The target is a minor capsid protein from Micrococcaceae.

Target sequence: MGFQIDLLTGIAAHLHAGNVGMWSPTNVYGVDDVAITIDQLPIGSEGTPKGPDKAIAMTLYPVTDSGSTDSVIGMQLRIRGARNNRATVKDIADRAFDALHDLQAVDLGGIPLVRAWRQSGANLPPDDNNRQHASENYYLQVTRTGTNRRD

Starting minibinder: MRRRRHFSDAEFKVLVRALARNAKPPARPGGDYDDFDIDTDNMTPEEQALLQRFFFVPGFDDYSESEQELFTVIGSGDLFAFLRALERRLS

Structure prediction before any mutation:
């Protein structure tokens, strides 16, 4: 698999092991799960069959790509909480923070992580189903090898 | 082929101004934690809808170049980067 999917899969497994949410490689989630997904939030309890309202969608973006083996990769967590419950988005964000902030010297999907830290966040307006959203952004300093870039 | 634009120039201007108007700068530059406090009471329904639509674009590669810049600027939490993104789009 490619670098981005390996990194995202590693992060998803880490969040699952830390009880932040549920990572399902087959994309099967129960209505009470905090679904961890790549790029897109799942259809929630408005779906047929009903899906999870609580979710974290992960999206990677570039921040810096130096001439060294280290890169800083941005990751946005789009977090959705339960209907009519403003606290659930904050609870999920706090658990993600506990699992990710200052994480150091671990392997994520075969990619060595130097350090992760929370860079920014935003509380967003509720959606049409009165579920709160948040954007929580983490910077991930990783070692990326196997390119023409060496120091 | 150019990446698809999801927002007209007018929509992009509304979105950036809403974000910049409701974003708070970090307490310490380069700190471990920046937090935006977006005040939804001050956003119009149009602004709220644009913000929601922006965050529901499926992935980073699906944004246009200027939208990708805005996405990364949101991630940085830097108020001056918001202003620069608006200037670049409108120039």
């Amino acid at each position: 698999m490619g670098f981005q999917i390996d990194l995202l899969t590693g992060i998803a497994a880490h969040l699952h092991a830390g009880n932040v949410g549920m990572w399902s490689p087959t994309n099967v989630y129960g209505v009470d799960d905090v679904a961890i997904t790549i790029d897109q939030l799942p259809i929630g309890s408005e779906g047929t069959p009903k899906g999870p309202d609580k979710a974290i969608a992960m999206t990677l973006y570039p921040v810096t790509d130096s001439g060294s083996t280290d890169s800083v990769i941005g990751m946005q967590l789009r977090i959705r909480g339960a209907r009519n419950n403003r606290a659930t988005v904050k609870d999920i964000a706090d658990r993600a923070f506990d699992a990710l902030h200052d994480l150091q010297a671990v392997d994520l999907g075969g990619i060595p992580l130097v350090r992760a830290w929370r860079q920014s966040g935003a509380n967003l307006p509720p959606d049409d189903n009165n579920r709160q959203h948040a954007s929580e952004n983490y910077y991930l300093q990783v070692t990326r090898t196997g390119t023409n870039r060496r120091d | 082929m150019r990446r698809r634009r999801h927002f007209s120039d007018a929509e992009f201007k509304v979105l950036v101004r809403a974000l910049a108007r409701n974003a708070k700068p970090p307490a310490r530059p380069g700190g471990d934690y920046d937090d935006f406090d977006i005040d939804t009471d001050n956003m119009t329904p149009e602004e709220q809808a644009l913000l929601q639509r922006f965050f529901f674009v499926p992935g980073f590669d699906d944004y246009s170049e200027s939208e990708q810049e805005l996405f990364t600027v949101i991630g940085s939490g830097d108020l001056f980067a918001f202003l620069r993104a608006l200037e670049r789009r409108l120039s």

Everything here is computed rather than measured: the structures are predictions, and each change is judged by how a model scores the predicted interface.

## Round 1: positions 36 and 71

We begin with F36→M and F71→L in the binder, and the pair is predicted to bind worse. Loop position 36 only grazes the target's G121 either way. In helix 3, F71 lies against the target's T59, Y61 and Q76, whereas leucine reaches only Y61, so the broad ring probably covers this strand surface better. The start remains our working design.

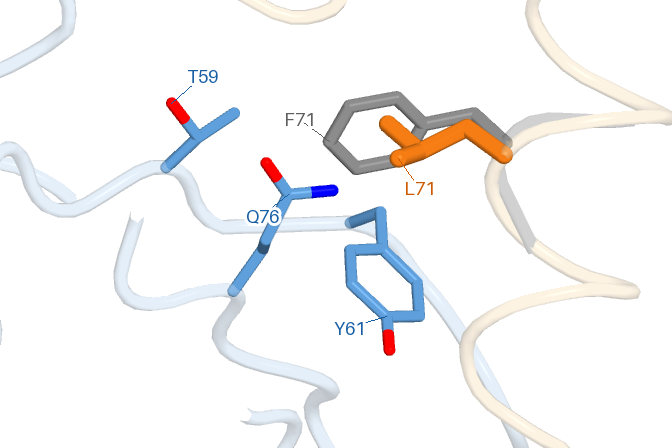
F71→L beside the target's T59, Y61 and Q76, with the old side chain gray, the new one orange and target residues blue. Dashes in these pictures mark polar contacts in a single prediction; the description keeps to bonds found in a majority of the models.

## Round 2: positions 56 and 71

F56→L with F71→K is far inferior by the score, and we drop it. F56, in helix 2, normally rests on the target's H133. The variant has no reliable pose to inspect, though putting a charge where F71 packs is a plausible cost.

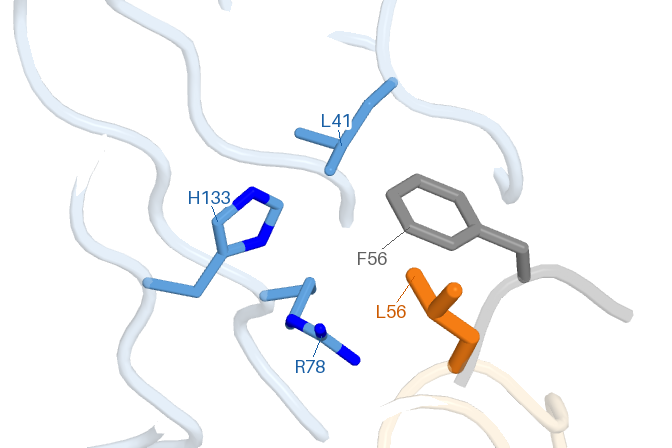
F56→L with the target's L41, R78 and H133.

## Round 3: positions 55 and 63

F55→Y and Y63→R together are expected to enhance affinity, and both enter the working design. In helix 2, tyrosine keeps the packing on the target's Q76, R78 and L124 and the backbone hydrogen bond to R78, but loses S135. Loop position 63 makes no lasting contact before or after. The contacts don't explain this gain.

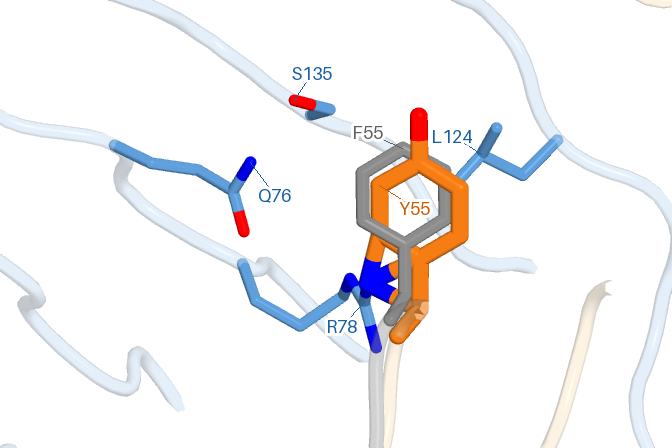
F55→Y among the target's Q76, R78, L124 and S135.

## Round 4: positions 37 and 60

With the loop changes D37→Y and F60→V, predicted binding is much worse. Position 37 trades a hydrogen bond to the target's N123 for one to its backbone, and extends its packing over G121 and A122. Valine, however, gives up F60's hold on the target's Y61 and P62, probably because it is too short. The pose shifts, and we keep neither change.

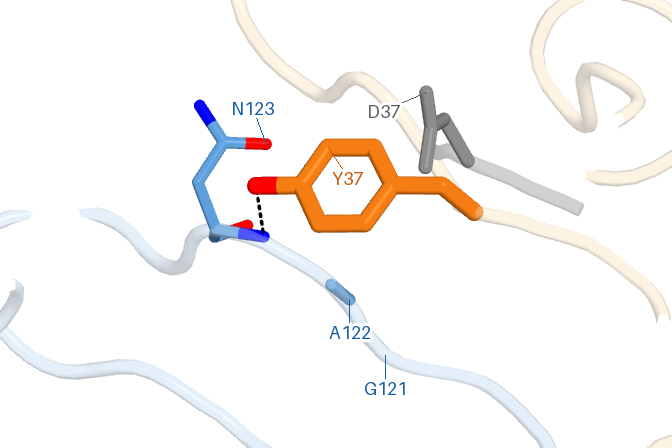
D37→Y near the target's G121, A122 and N123, with the old binder overlaid on the new pose.

## Round 5: positions 13 and 56

Next come K13→A and F56→A, which prove superior by the score and are carried forward. Position 13, in helix 1, has no stable target contact. Alanine at 56 surrenders packing on the target's L41 and H133 and just brushes R78, while the binder's G59 gains a backbone-to-backbone hydrogen bond with the target's D39. Perhaps removing the ring lets that loop settle closer.

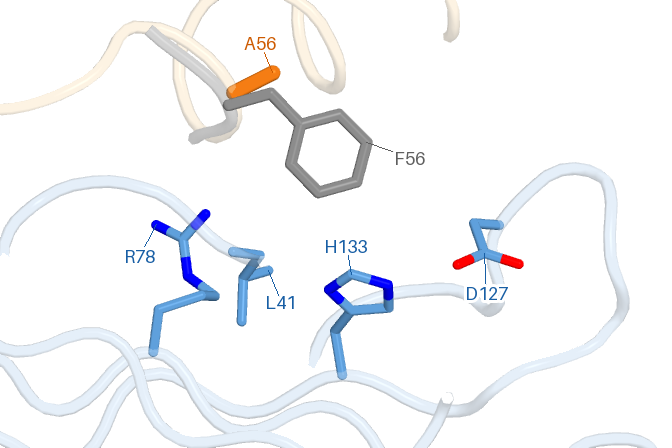
F56→A with the target's L41, R78, D127 and H133.

## Round 6: positions 30 and 35

The loop changes G30→S and D35→H are predicted to bind better, so the working design takes both. Serine lightly touches the target's H101 and R118. Histidine exchanges aspartate's salt bridge to R118 and contacts with G121 for packing and a hydrogen bond on the target's Q119.

Now notice the binder's R28. As the pose shifts, it gains a salt bridge to the target's D94 and packs on F97 and R118. This new anchor may outweigh the contacts lost by the binder's Y33 and F36.

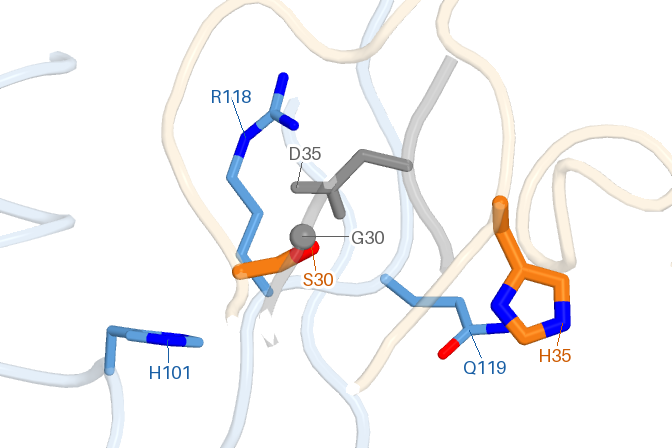
D35→H and G30→S near the target's H101, R118 and Q119, with the old binder overlaid on the new pose.

## Round 7: positions 59 and 71

G59→S plus F71→Q is expected to reduce affinity, and we set it aside. In a different pose, the loop serine presses on the target's D39 and Q40, where glycine only skimmed D39 and T59. Glutamine hydrogen-bonds to the target's Q76, but that seems a poor substitute for F71's packing across three residues.

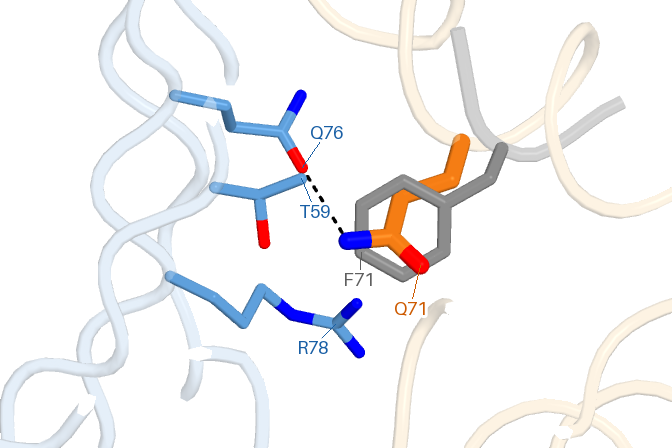
F71→Q near the target's T59, Q76 and R78, with the old binder overlaid on the new pose.

## Round 8: positions 40 and 48

T40→S and Q48→K give a far inferior score, and neither stays. The loop's T40 makes several hydrogen bonds with the target's N123; serine loses them and touches P125 instead. In helix 2, lysine abandons Q48's packing on that proline. The pose also shifts, releasing the binder's R28 anchor.

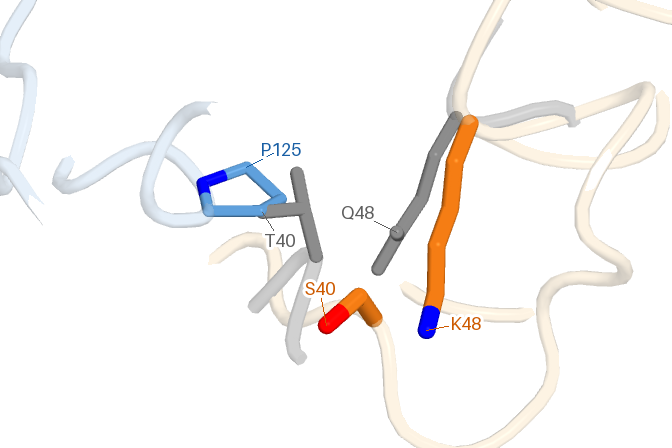
T40→S and Q48→K around the target's P125, with the old binder overlaid on the new pose.

## Round 9: positions 40 and 57

Pair T40→S with V57→A, and the binder is predicted to bind much worse, so we discard it. Loop position 57 goes from no lasting contact to grazing the target's D39, Q40 and R78. Serine again exchanges the target's N123 for P125. Since serine retains a hydroxyl, threonine's methyl may be what orients this loop, though neither round isolates it.

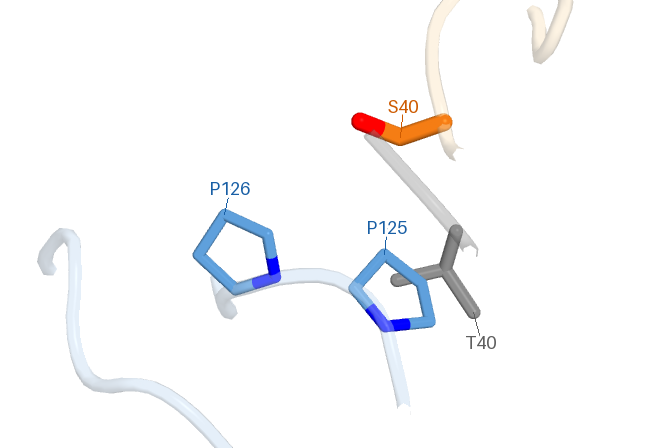
T40→S near the target's P125 and P126, with the old binder overlaid on the new pose.

## Round 10: positions 26 and 59

For the loop changes P26→S and G59→S, the expected affinity falls sharply, and we pass on both. Position 26 loses a faint contact with the target's R118, while S59 leans on the target's D39. The binder's R28 and D37 lose salt bridges to D94 and R118, respectively. Proline's rigidity may help hold that stretch in place.

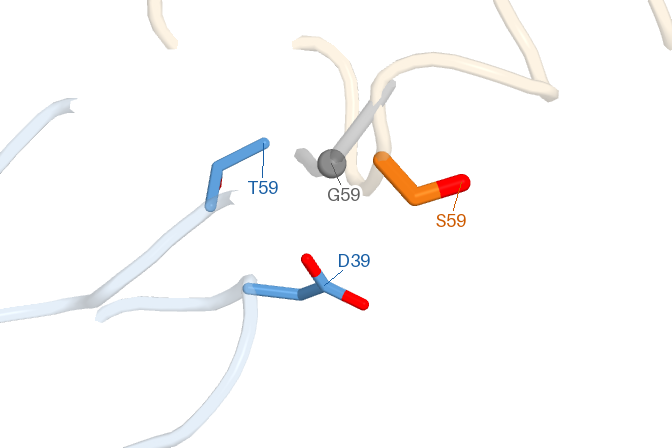
G59→S beside the target's D39 and T59.

## Round 11: positions 36 and 77

F36→E with G77→V scores as far inferior and is left behind. Both loop residues originally just graze the target's S120; afterward, glutamate grazes G121 and valine Q119. Those contacts explain little, but the pose shifts and the binder's R28 loses its grip.

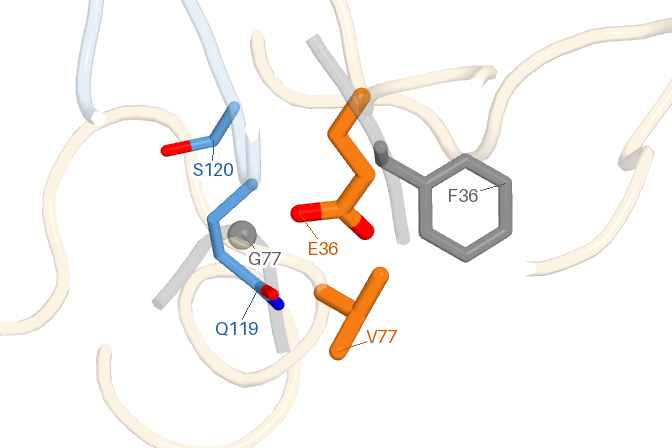
F36→E and G77→V near the target's Q119 and S120.

## Round 12: positions 28 and 39

The loop changes R28→Y and D39→Y are expected to reduce affinity greatly, so the working design stands. R28 packs on the target's A93, F97 and R118 and forms salt bridges with D94 and E136, which presumably offset R118's like charge. Tyrosine keeps none of this. Binder position 39 also loses a light touch on the target's N123, and the pose shifts.

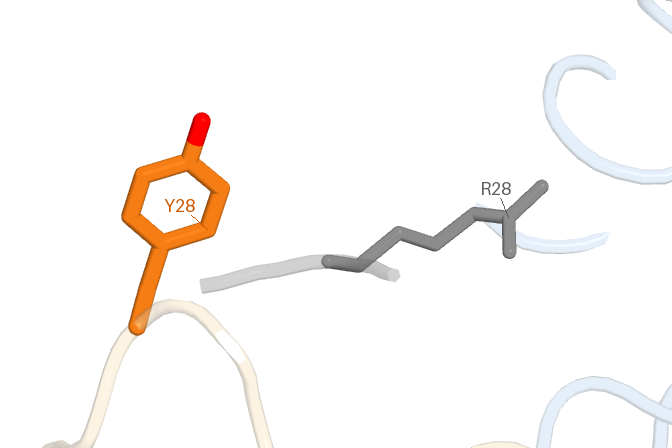
R28→Y, with the old binder overlaid on the new pose and no target residue close enough to draw.

## Round 13: positions 36 and 55

Take F36→D with Y55→L: predicted binding is far worse, and we keep neither. D36 gains backbone hydrogen bonds with the target's G121 and N123. Leucine preserves Y55's contacts with the target's R78 and L124 but misses S135. The pose shifts and the binder's R28 disengages, which may cost more than the new bonds supply.

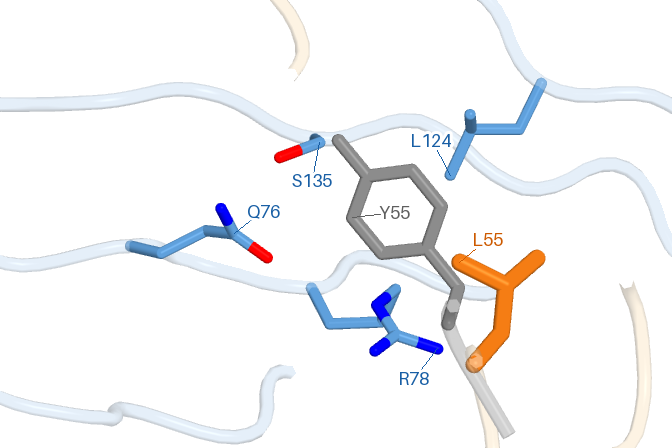
Y55→L among the target's Q76, R78, L124 and S135.

## Round 14: positions 52 and 55

Q52→A and Y55→F, both in helix 2, are far inferior by the score and go no further. Phenylalanine reproduces tyrosine's contacts, while alanine loses Q52's packing on the target's P125. That points toward position 52, although the missing tyrosine hydroxyl could also matter.

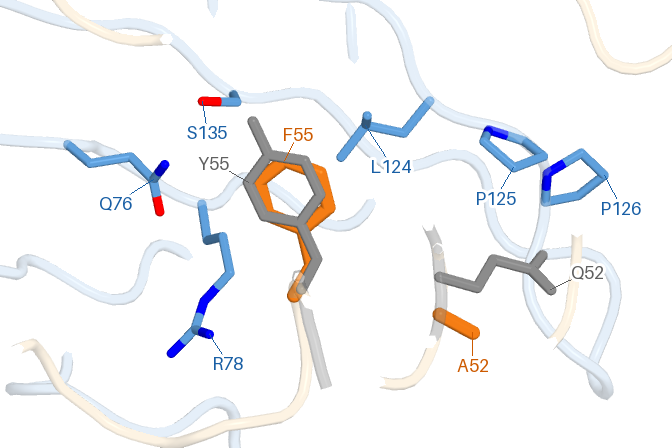
Y55→F and Q52→A with the target's Q76, R78, L124, P125, P126 and S135.

## Round 15: positions 41 and 48

D41→E together with Q48→Y is predicted to bind much worse, and we drop the pair. The longer acid loses the loop's D41 hydrogen bond to the target's N123. Tyrosine leaves the target's P125 and hydrogen-bonds to the backbone of P126, D127 and D128. Those bonds apparently fail to compensate for a shifted pose that frees the binder's R28.

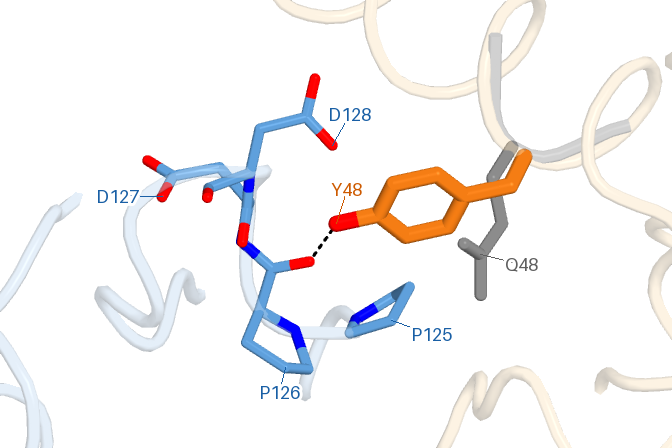
Q48→Y near the target's P125 through D128, with the old binder overlaid on the new pose.

## Round 16: positions 28 and 36

Under R28→Q and F36→I, expected affinity drops steeply, so neither is adopted. I36 gains backbone hydrogen bonds with the target's G121 and N123 as the pose shifts. Glutamine, shorter and neutral, holds none of R28's contacts. Together with the tyrosine result, this suggests the site needs positive charge and reach.

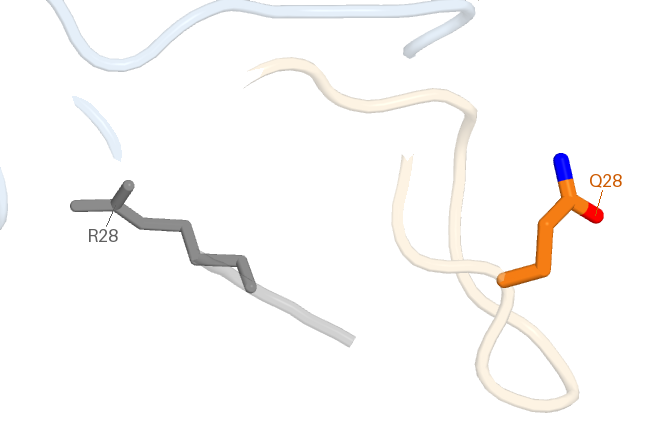
R28→Q, with the old binder overlaid on the new pose and no target residue within drawing distance.

## Round 17: positions 51 and 60

L51→A with F60→Q is far inferior by the score and is not kept. L51, in helix 2, packs on the target's L124, and F60 on its Y61 and P62. Removing both hydrophobic contacts is a likely cause, but the model finds no dependable pose to check.

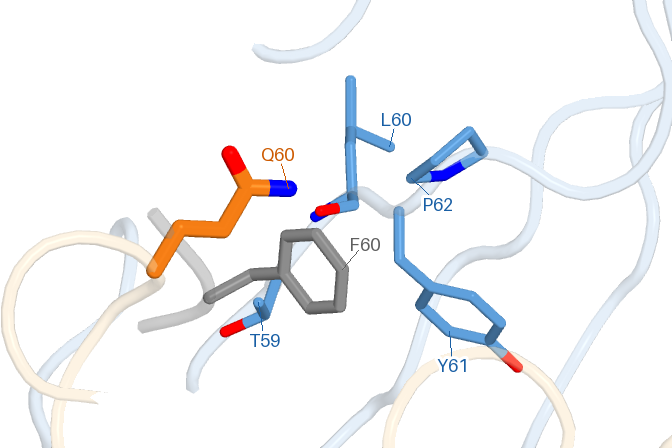
F60→Q near the target's T59 through P62, with the variant overlaid on the earlier design's pose.

## What this target wants

The best design overall comes from round 6 and carries K13→A, G30→S, D35→H, F55→Y, F56→A and Y63→R. It is predicted to bind far better than the start, with a confidently modelled interface.

Final sequence: MRRRRHFSDAEFAVLVRALARNAKPPARPSGDYDHFDIDTDNMTPEEQALLQRFYAVPGFDDRSESEQELFTVIGSGDLFAFLRALERRLS

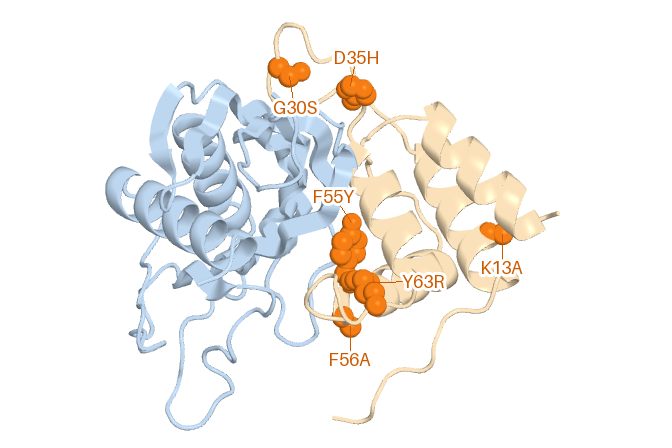
The whole final complex, with the target pale blue, the binder pale orange and side chains that differ from the start as orange spheres.

Because changes came in pairs, individual preferences remain inferences. The predictions favor aromatic rings at binder positions 60 and 71, covering the target's Y61 and its neighbors. In helix 2, they favor Y55 against the target's R78 and L124, hydrophobic L51 on L124, and Q48 and Q52 on P125. Position 56 can be small.

In the long loop, they favor arginine at 28, reaching the target's D94, E136 and F97. The binder's polar H35, D37, T40 and D41 then follow the target from R118 to N123, while its residues 74 to 76 add backbone hydrogen bonds to Q119 and S120.

The predictions argue against shrinking the hydrophobic anchors or making them polar, against serine at binder positions 40 and 59, and against changes that dislodge R28, even when they bring new hydrogen bonds.